The binder covers a mostly helical surface, edged by loops, on a bacterial stress responsive A/B barrel domain. It is a minibinder of 90 residues that meets this surface with three helices.

Target sequence: MIRHIVFWSFKENANGLTKPEILAKVKHDLEALVGVVPGLLKAEVGIGFNEKGFDACLYSEFSSKEALNGYQVHPEHAKVRDFITEVRTERAVCDYEV

Starting binder sequence: SSFIYYDFFKELTKNDDFDYHPDMMVKFLKENKERIVEDLKKDDKEGKRAREFIRFLKSYAKAYLDEKGDKKKTKALVDAIKDVLEGAAR

Co-folded model of the target and the binder:
Amino acid sequence: MIRHIVFWSFKENANGLTKPEILAKVKHDLEALVGVVPGLLKAEVGIGFNEKGFDACLYSEFSSKEALNGYQVHPEHAKVRDFITEVRTERAVCDYEV
Amino acid sequence: SSFIYYDFFKELTKNDDFDYHPDMMVKFLKENKERIVEDLKKDDKEGKRAREFIRFLKSYAKAYLDEKGDKKKTKALVDAIKDVLEGAAR
Repeated sequence: MIRHIVFWSFKENANGLTKPEILAKVKHDLEALVGVVPGLLKAEVGIGFNEKGFDACLYSEFSSKEALNGYQVHPEHAKVRDFITEVRTERAVCDYEV
Repeated sequence: SSFIYYDFFKELTKNDDFDYHPDMMVKFLKENKERIVEDLKKDDKEGKRAREFIRFLKSYAKAYLDEKGDKKKTKALVDAIKDVLEGAAR
């Protein structure tokens, strides 16, 4: 099993959205990929409450490294990633096997 | 061995051209048809990886059609998937 953990911070305003709206959209769109992207077993986006921390965290689980690599190129994920890239200010990632 | 699926996905992630990915998938299916057919018949980890790979390509084809609307590339990919599955059913 693979865990894919991502942290972001976002612009205060971008693409006609406020940061709270950006956060809600990112949470909705990423969590909706479960059952769409094969091998994505779990996706949970947490909204940070600490002003000195990241704005959001994705906790996700994949059946295999192949599934994680497939997710990165899957069109439904790529659409969400492209949006996040336009509106994020920071990103950190940790991928590990259990 | 199951490394061919992992290696293919790694090569796929190195290419940022979304429109080229279906062509890579078709090429891989055609060039490795006999191996994938053999793997699909196995009741082990190799068989599981081959079935997961096919499931991914089907999901990819649907999402690609929905996002890009390219019926020609989507049909080429779907046909290549069907060819492998028909080979495994024999």

All structures here are computed, so every effect on binding is a prediction, not a measurement. Mutations are always in the binder, and each variant is compared with the parent sequence, the best design up to that point.

Would I regret ordering p.Phe9Pro with p.Glu67Arg, binding-wise?

Result: Probably; predicted binding gets worse. In the parent, Phe9 rests against target Glu66, Asn69 and Gly70, and Glu67 forms a salt bridge with target Lys79. The variant cannot be placed reliably. Proline may disturb helix 1, and arginine may repel the lysine.

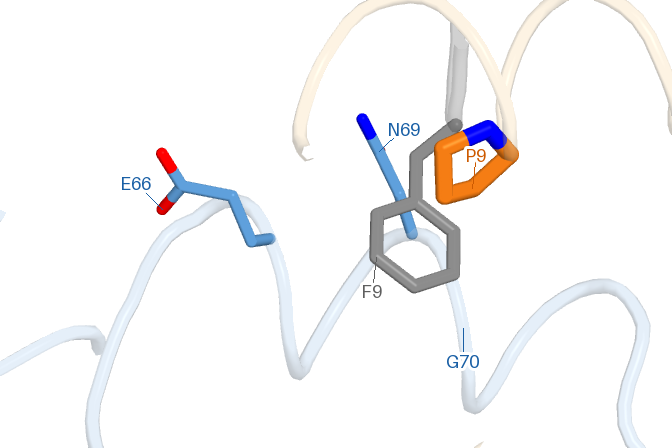
Close-up of p.Phe9Pro by target Glu66, Asn69 and Gly70, with the old side chain gray, the new one orange and target residues blue. The close-ups each come from a single predicted structure, whose polar contacts are dashed; a bond that most other predictions lack is treated as absent in the text.

Do p.Tyr6Glu and p.Phe9Leu strengthen the binder's hold on the target?

Result: No, modelled binding gets weaker. The parent's two rings in helix 1 cover target Lys65, Glu66, Asn69 and Gly70, while the variant's position is uncertain. An acid beside target Glu66 may be unwelcome, but the pair's effects cannot be separated.

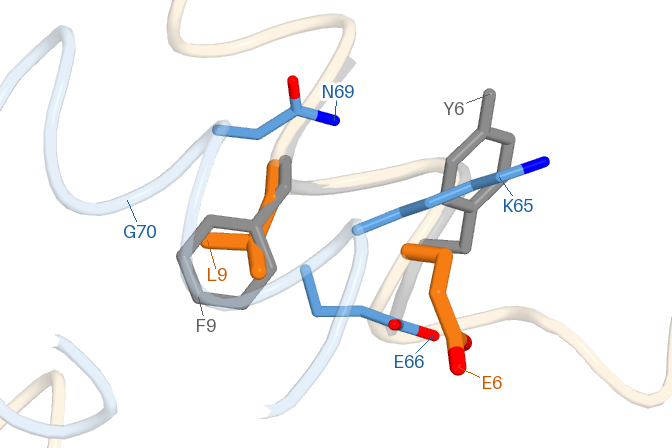
The p.Tyr6Glu and p.Phe9Leu variant, laid onto the parent's pose by target Lys65, Glu66, Asn69 and Gly70.

Is the p.Ser59Leu variant worse at binding than the parent sequence?

Result: Yes, it is predicted to be worse. Binder Ser59, in helix 3, touches target Pro38 and hydrogen-bonds to target His74 and the Val36 backbone. No dependable arrangement emerges with leucine, which lacks the hydroxyl and may be too bulky.

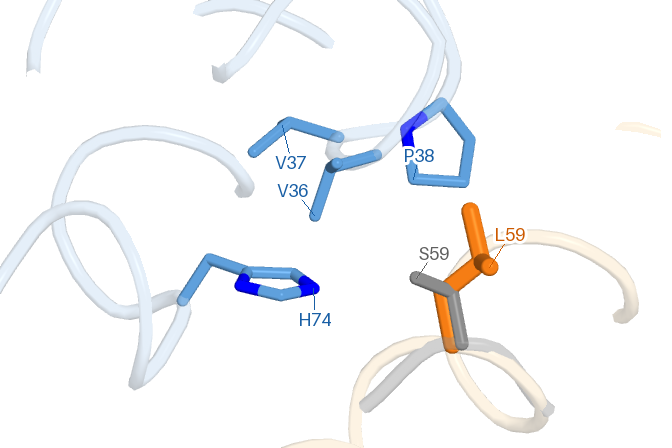
The p.Ser59Leu variant, laid onto the parent's pose by target Val36, Pro38 and His74.

Is p.Arg55Val an improvement over the parent sequence?

Result: No, it is a predicted step backward. Binder Arg55, in helix 3, lies against target Pro38. The variant's contacts are uncertain, but short, branched valine may not reach that loop, and it generally suits helices less well.

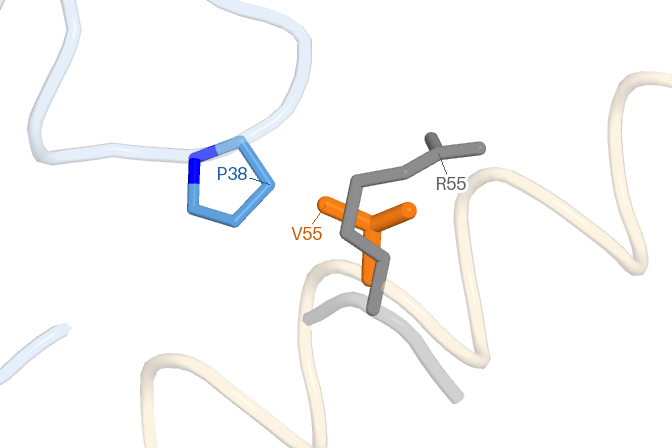
Close-up of p.Arg55Val beside target Pro38.

What does p.Phe18Glu do to complex formation?

Result: Complex formation is predicted to be strongly favored, and this variant becomes the parent. In helix 2, a ring resting on target Pro75 gives way to a carboxylate that forms a salt bridge with target Arg81. The charge pair is apparently worth more than the nonpolar contact.

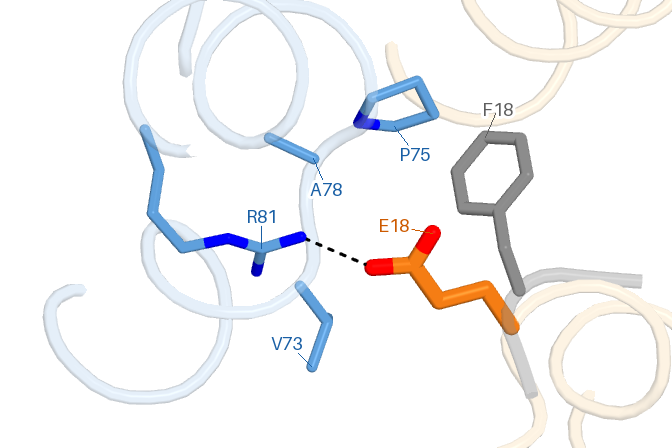
Close-up of p.Phe18Glu near target Pro75 and Arg81.

Is p.Phe9Leu on its own something I'd regret ordering?

Result: No, it greatly improves predicted binding and is carried forward. Binder Leu9 touches only target Glu66, giving up Asn69 and Gly70. Elsewhere, binder Glu52 loses a hydrogen bond to target Ser63, and binder Glu18 comes near the like charge of target Asp82. These contacts do not explain the gain, though a smaller side chain may let helix 1 seat better. The earlier setback with leucine could reflect p.Tyr6Glu or the different parent.

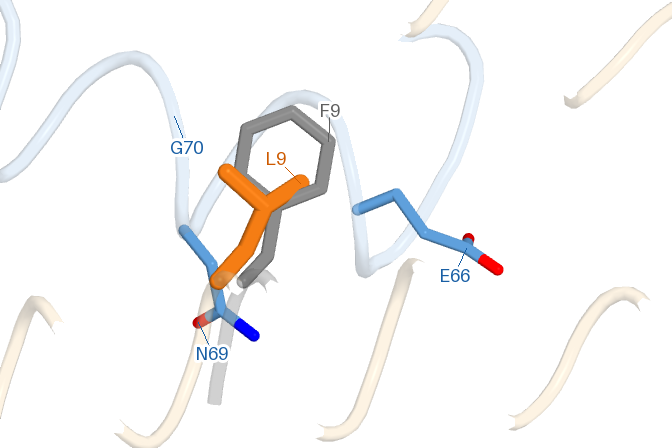
Close-up of p.Phe9Leu by target Glu66, Asn69 and Gly70.

Do p.Asp66Lys and p.Glu67Tyr tighten the binder's grip?

Result: Yes, they strengthen modelled binding, and both are kept. In helix 3, Asp66 has no lasting target contact, whereas Lys66 forms a salt bridge with target Glu76. Binder Tyr67 gives up the bridge to target Lys79, but lies against target Pro75, Glu76 and Lys79 and hydrogen-bonds to Glu76. Either mutation could supply the benefit.

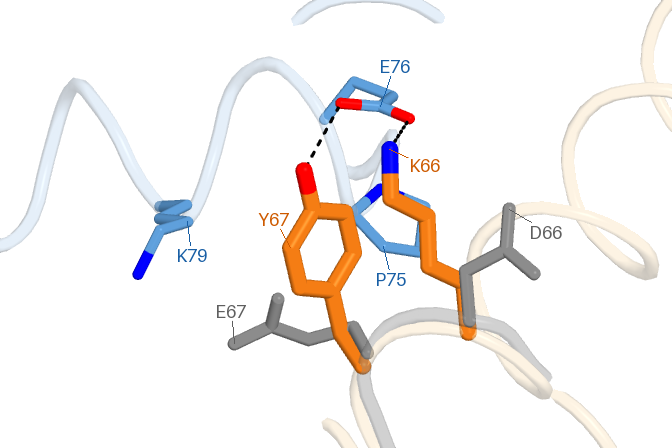
Close-up of p.Asp66Lys and p.Glu67Tyr with target Pro75, Glu76 and Lys79.

Does the p.Phe56Tyr variant bind worse than the parent sequence?

Result: Yes, it is predicted to be far worse. The helix 3 ring still meets target Gly70 and His74, and adds contact with Pro38 and a hydrogen bond to the Gly70 backbone. Binder Tyr6 also reaches target Asn69, but binder Lys66 loses its bridge to target Glu76. Making room for the hydroxyl may shift the binder unfavorably.

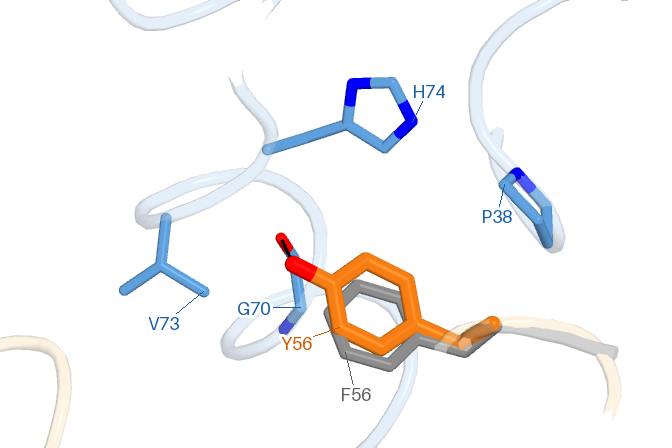
Close-up of p.Phe56Tyr among target Pro38, Gly70, Val73 and His74.

Is p.Tyr6Leu with p.Tyr67Asn an improvement on the parent?

Result: Yes, a predicted improvement, and both mutations join the parent sequence. Binder Leu6 preserves contact with target Lys65 and Glu66, while binder Asn67 gives up the ring's packing and hydrogen-bonds to both target Glu76 and Lys79. Binder Thr13 also gains contact with target Gln72. Neither ring seems necessary, though the credit cannot be divided.

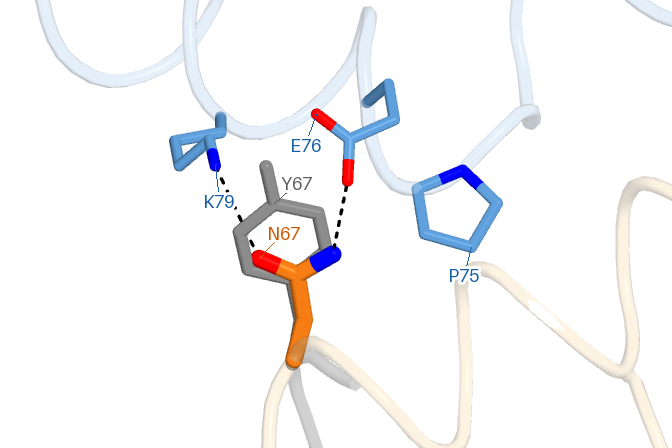
Close-up of p.Tyr67Asn by target Pro75, Glu76 and Lys79.

How does p.Arg55Met affect complex formation?

Result: It is predicted to leave complex formation about the same, so the parent keeps Arg55. Methionine rests on target Pro38 as arginine does. Together with the valine result, this suggests that length matters more than charge here.

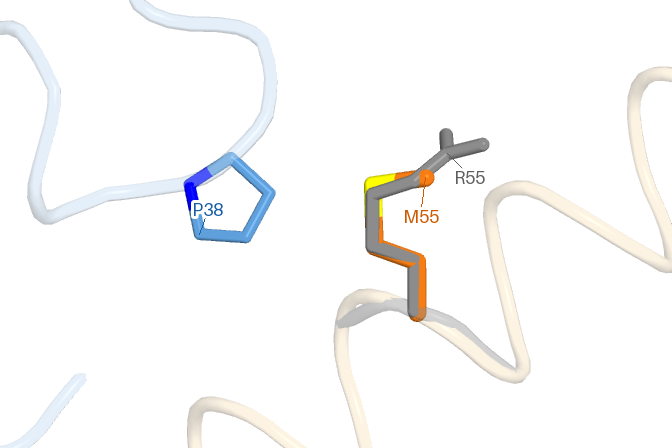
Close-up of p.Arg55Met beside target Pro38.

Would I regret ordering p.Ala63Gln?

Result: Probably; computed binding gets much worse. Alanine in helix 3 touches only target Pro75, while glutamine also meets His74 and Glu76. Binder Phe56 gains contact with target Val73, but binder Lys66 loses its salt bridge, and binder Asn67 touches target Lys79 without its hydrogen bond. The longer side chain may crowd out these polar pairings.

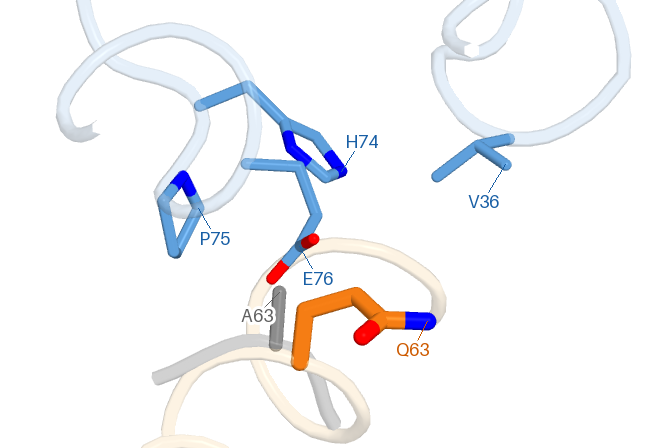
Close-up of p.Ala63Gln near target His74, Pro75 and Glu76.

Do p.Leu6Phe and p.Leu12Ser strengthen the hold on the target?

Result: No, predicted binding gets much weaker. Binder Phe6 meets target Lys65 and Glu66 just as leucine does, but Ser12, also in helix 1, only grazes target Val73. Losing leucine's nonpolar cover of that valine is the likelier cause, although it is not tested alone.

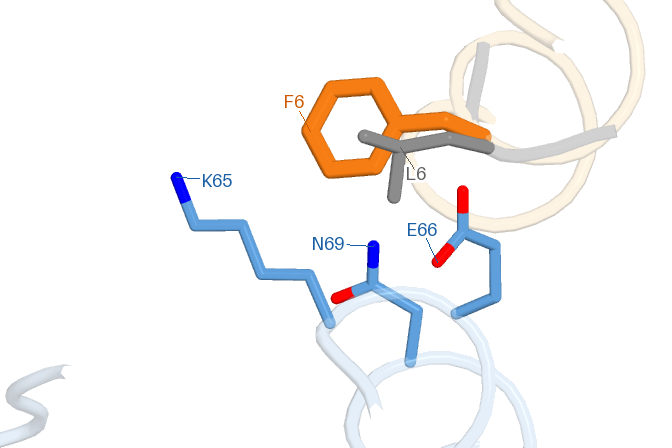
Close-up of p.Leu6Phe by target Lys65, Glu66 and Asn69.

Is the variant with p.Leu9Tyr and p.Thr13Ala worse than the parent?

Result: Yes, its modelled binding is far worse. Binder Tyr9 restores ring contacts with target Asn69 and Gly70, and binder Phe56 picks up target Val73. Binder Thr13 fits against target Asn69, Gln72 and Val73, whereas alanine merely brushes Val73. Both the returning bulk and the lost threonine contacts may contribute.

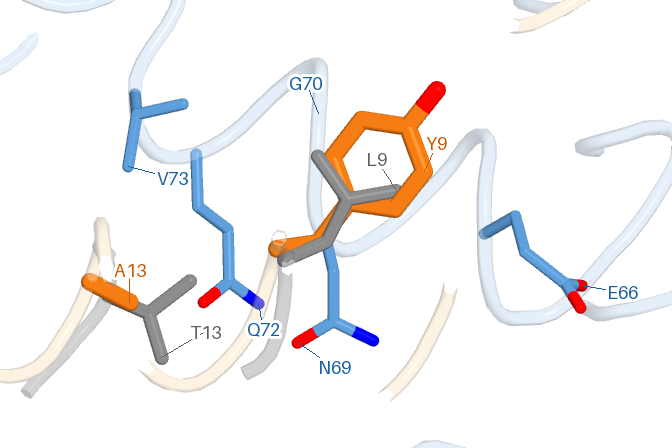
Close-up of p.Leu9Tyr and p.Thr13Ala with target Glu66, Asn69, Gly70, Gln72 and Val73.

Does p.Glu18Trp with p.Lys66Tyr improve on the parent sequence?

Result: No, it is a large predicted step backward. The parent's salt bridges to target Arg81 and Glu76 both rely on charges that these aromatic residues lack. That loss is a plausible cause, but the variant has no trustworthy placement to inspect.

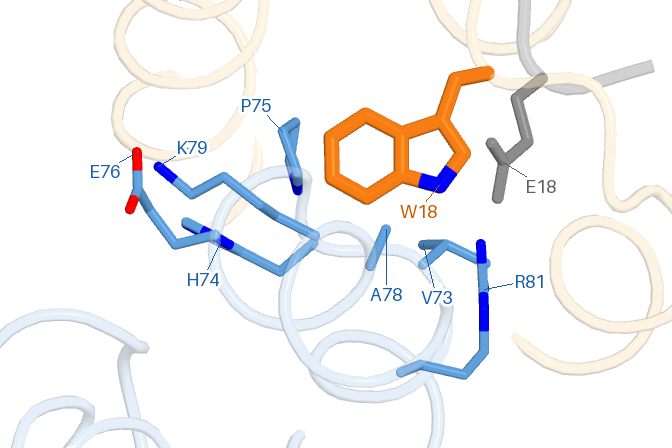
Close-up of p.Glu18Trp, laid onto the parent's pose near target Pro75, Ala78 and Arg81.

What is expected of p.Tyr5Trp with p.Lys10Met for complex formation?

Result: Complex formation is predicted to be disfavored. Before and after, these helix 1 positions only skim target Glu66 and Asn69, respectively, so their own contacts offer no explanation. Binder Phe56 loses contact with target His74, which suggests an indirect effect.

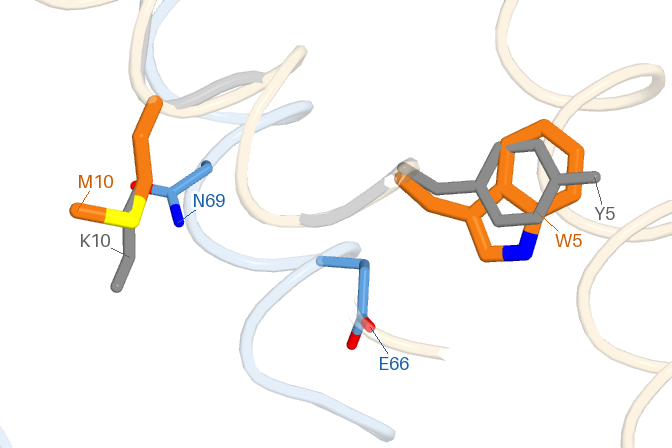
Close-up of p.Tyr5Trp and p.Lys10Met by target Glu66 and Asn69.

Is p.Tyr5Arg with p.Leu6Ala an order I'd regret?

Result: Probably; binding is expected to get worse. Binder position 5 loses its faint touch on target Glu66, and binder Ala6 keeps target Glu66 but no longer reaches Lys65. Binder Thr13 also lets go of target Gln72, so helix 1 may sit less snugly.

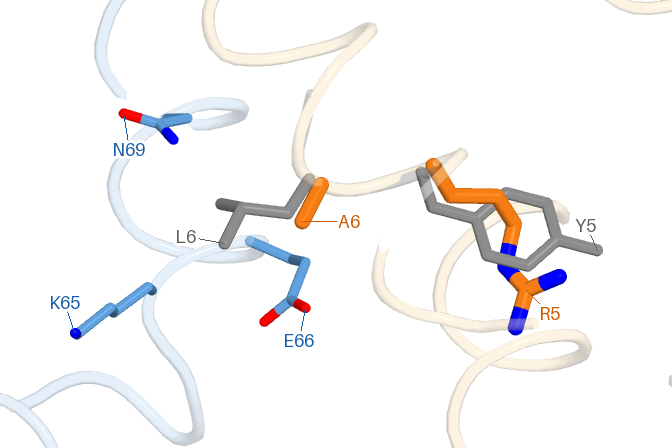
Close-up of p.Tyr5Arg and p.Leu6Ala with target Lys65, Glu66 and Asn69.

The best design of the series carries p.Tyr6Leu, p.Phe9Leu, p.Phe18Glu, p.Asp66Lys and p.Glu67Asn. It is predicted to bind far better than the start, and its interface is modelled with confidence.

Final binder sequence: SSFIYLDFLKELTKNDDEDYHPDMMVKFLKENKERIVEDLKKDDKEGKRAREFIRFLKSYAKAYLKNKGDKKKTKALVDAIKDVLEGAAR

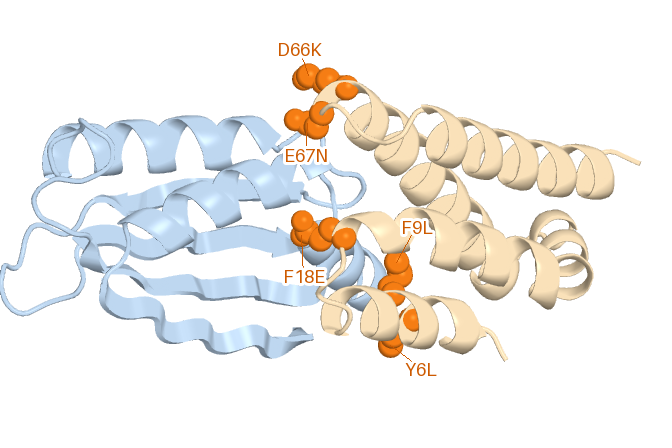
The whole final complex, with the target pale blue, the binder pale orange and side chains that differ from the start as orange spheres.

What does this target want from a binder?

Along helix 1, the predictions favor medium-sized side chains: leucines at 6 and 9 against target Glu66, with binder Leu12 and Thr13 around target Val73. Of these, only Leu9 is supported by a single mutation. They also favor complementary polar groups: binder Glu18 for target Arg81 and, on evidence from paired mutations, binder Lys66 and Asn67 for target Glu76 and Lys79.

In helix 3, they favor a long side chain at 55 against target Pro38, phenylalanine at 56 against target Gly70 and His74, a hydrogen-bonding serine at 59, and a small alanine at 63 against target Pro75. They argue against enlarging binder positions 56, 59 and 63, returning a ring to 9, and removing the charges at 18 and 66. Trimming binder positions 6, 12 or 13 to alanine or serine also looks risky, although each is tested only alongside another mutation.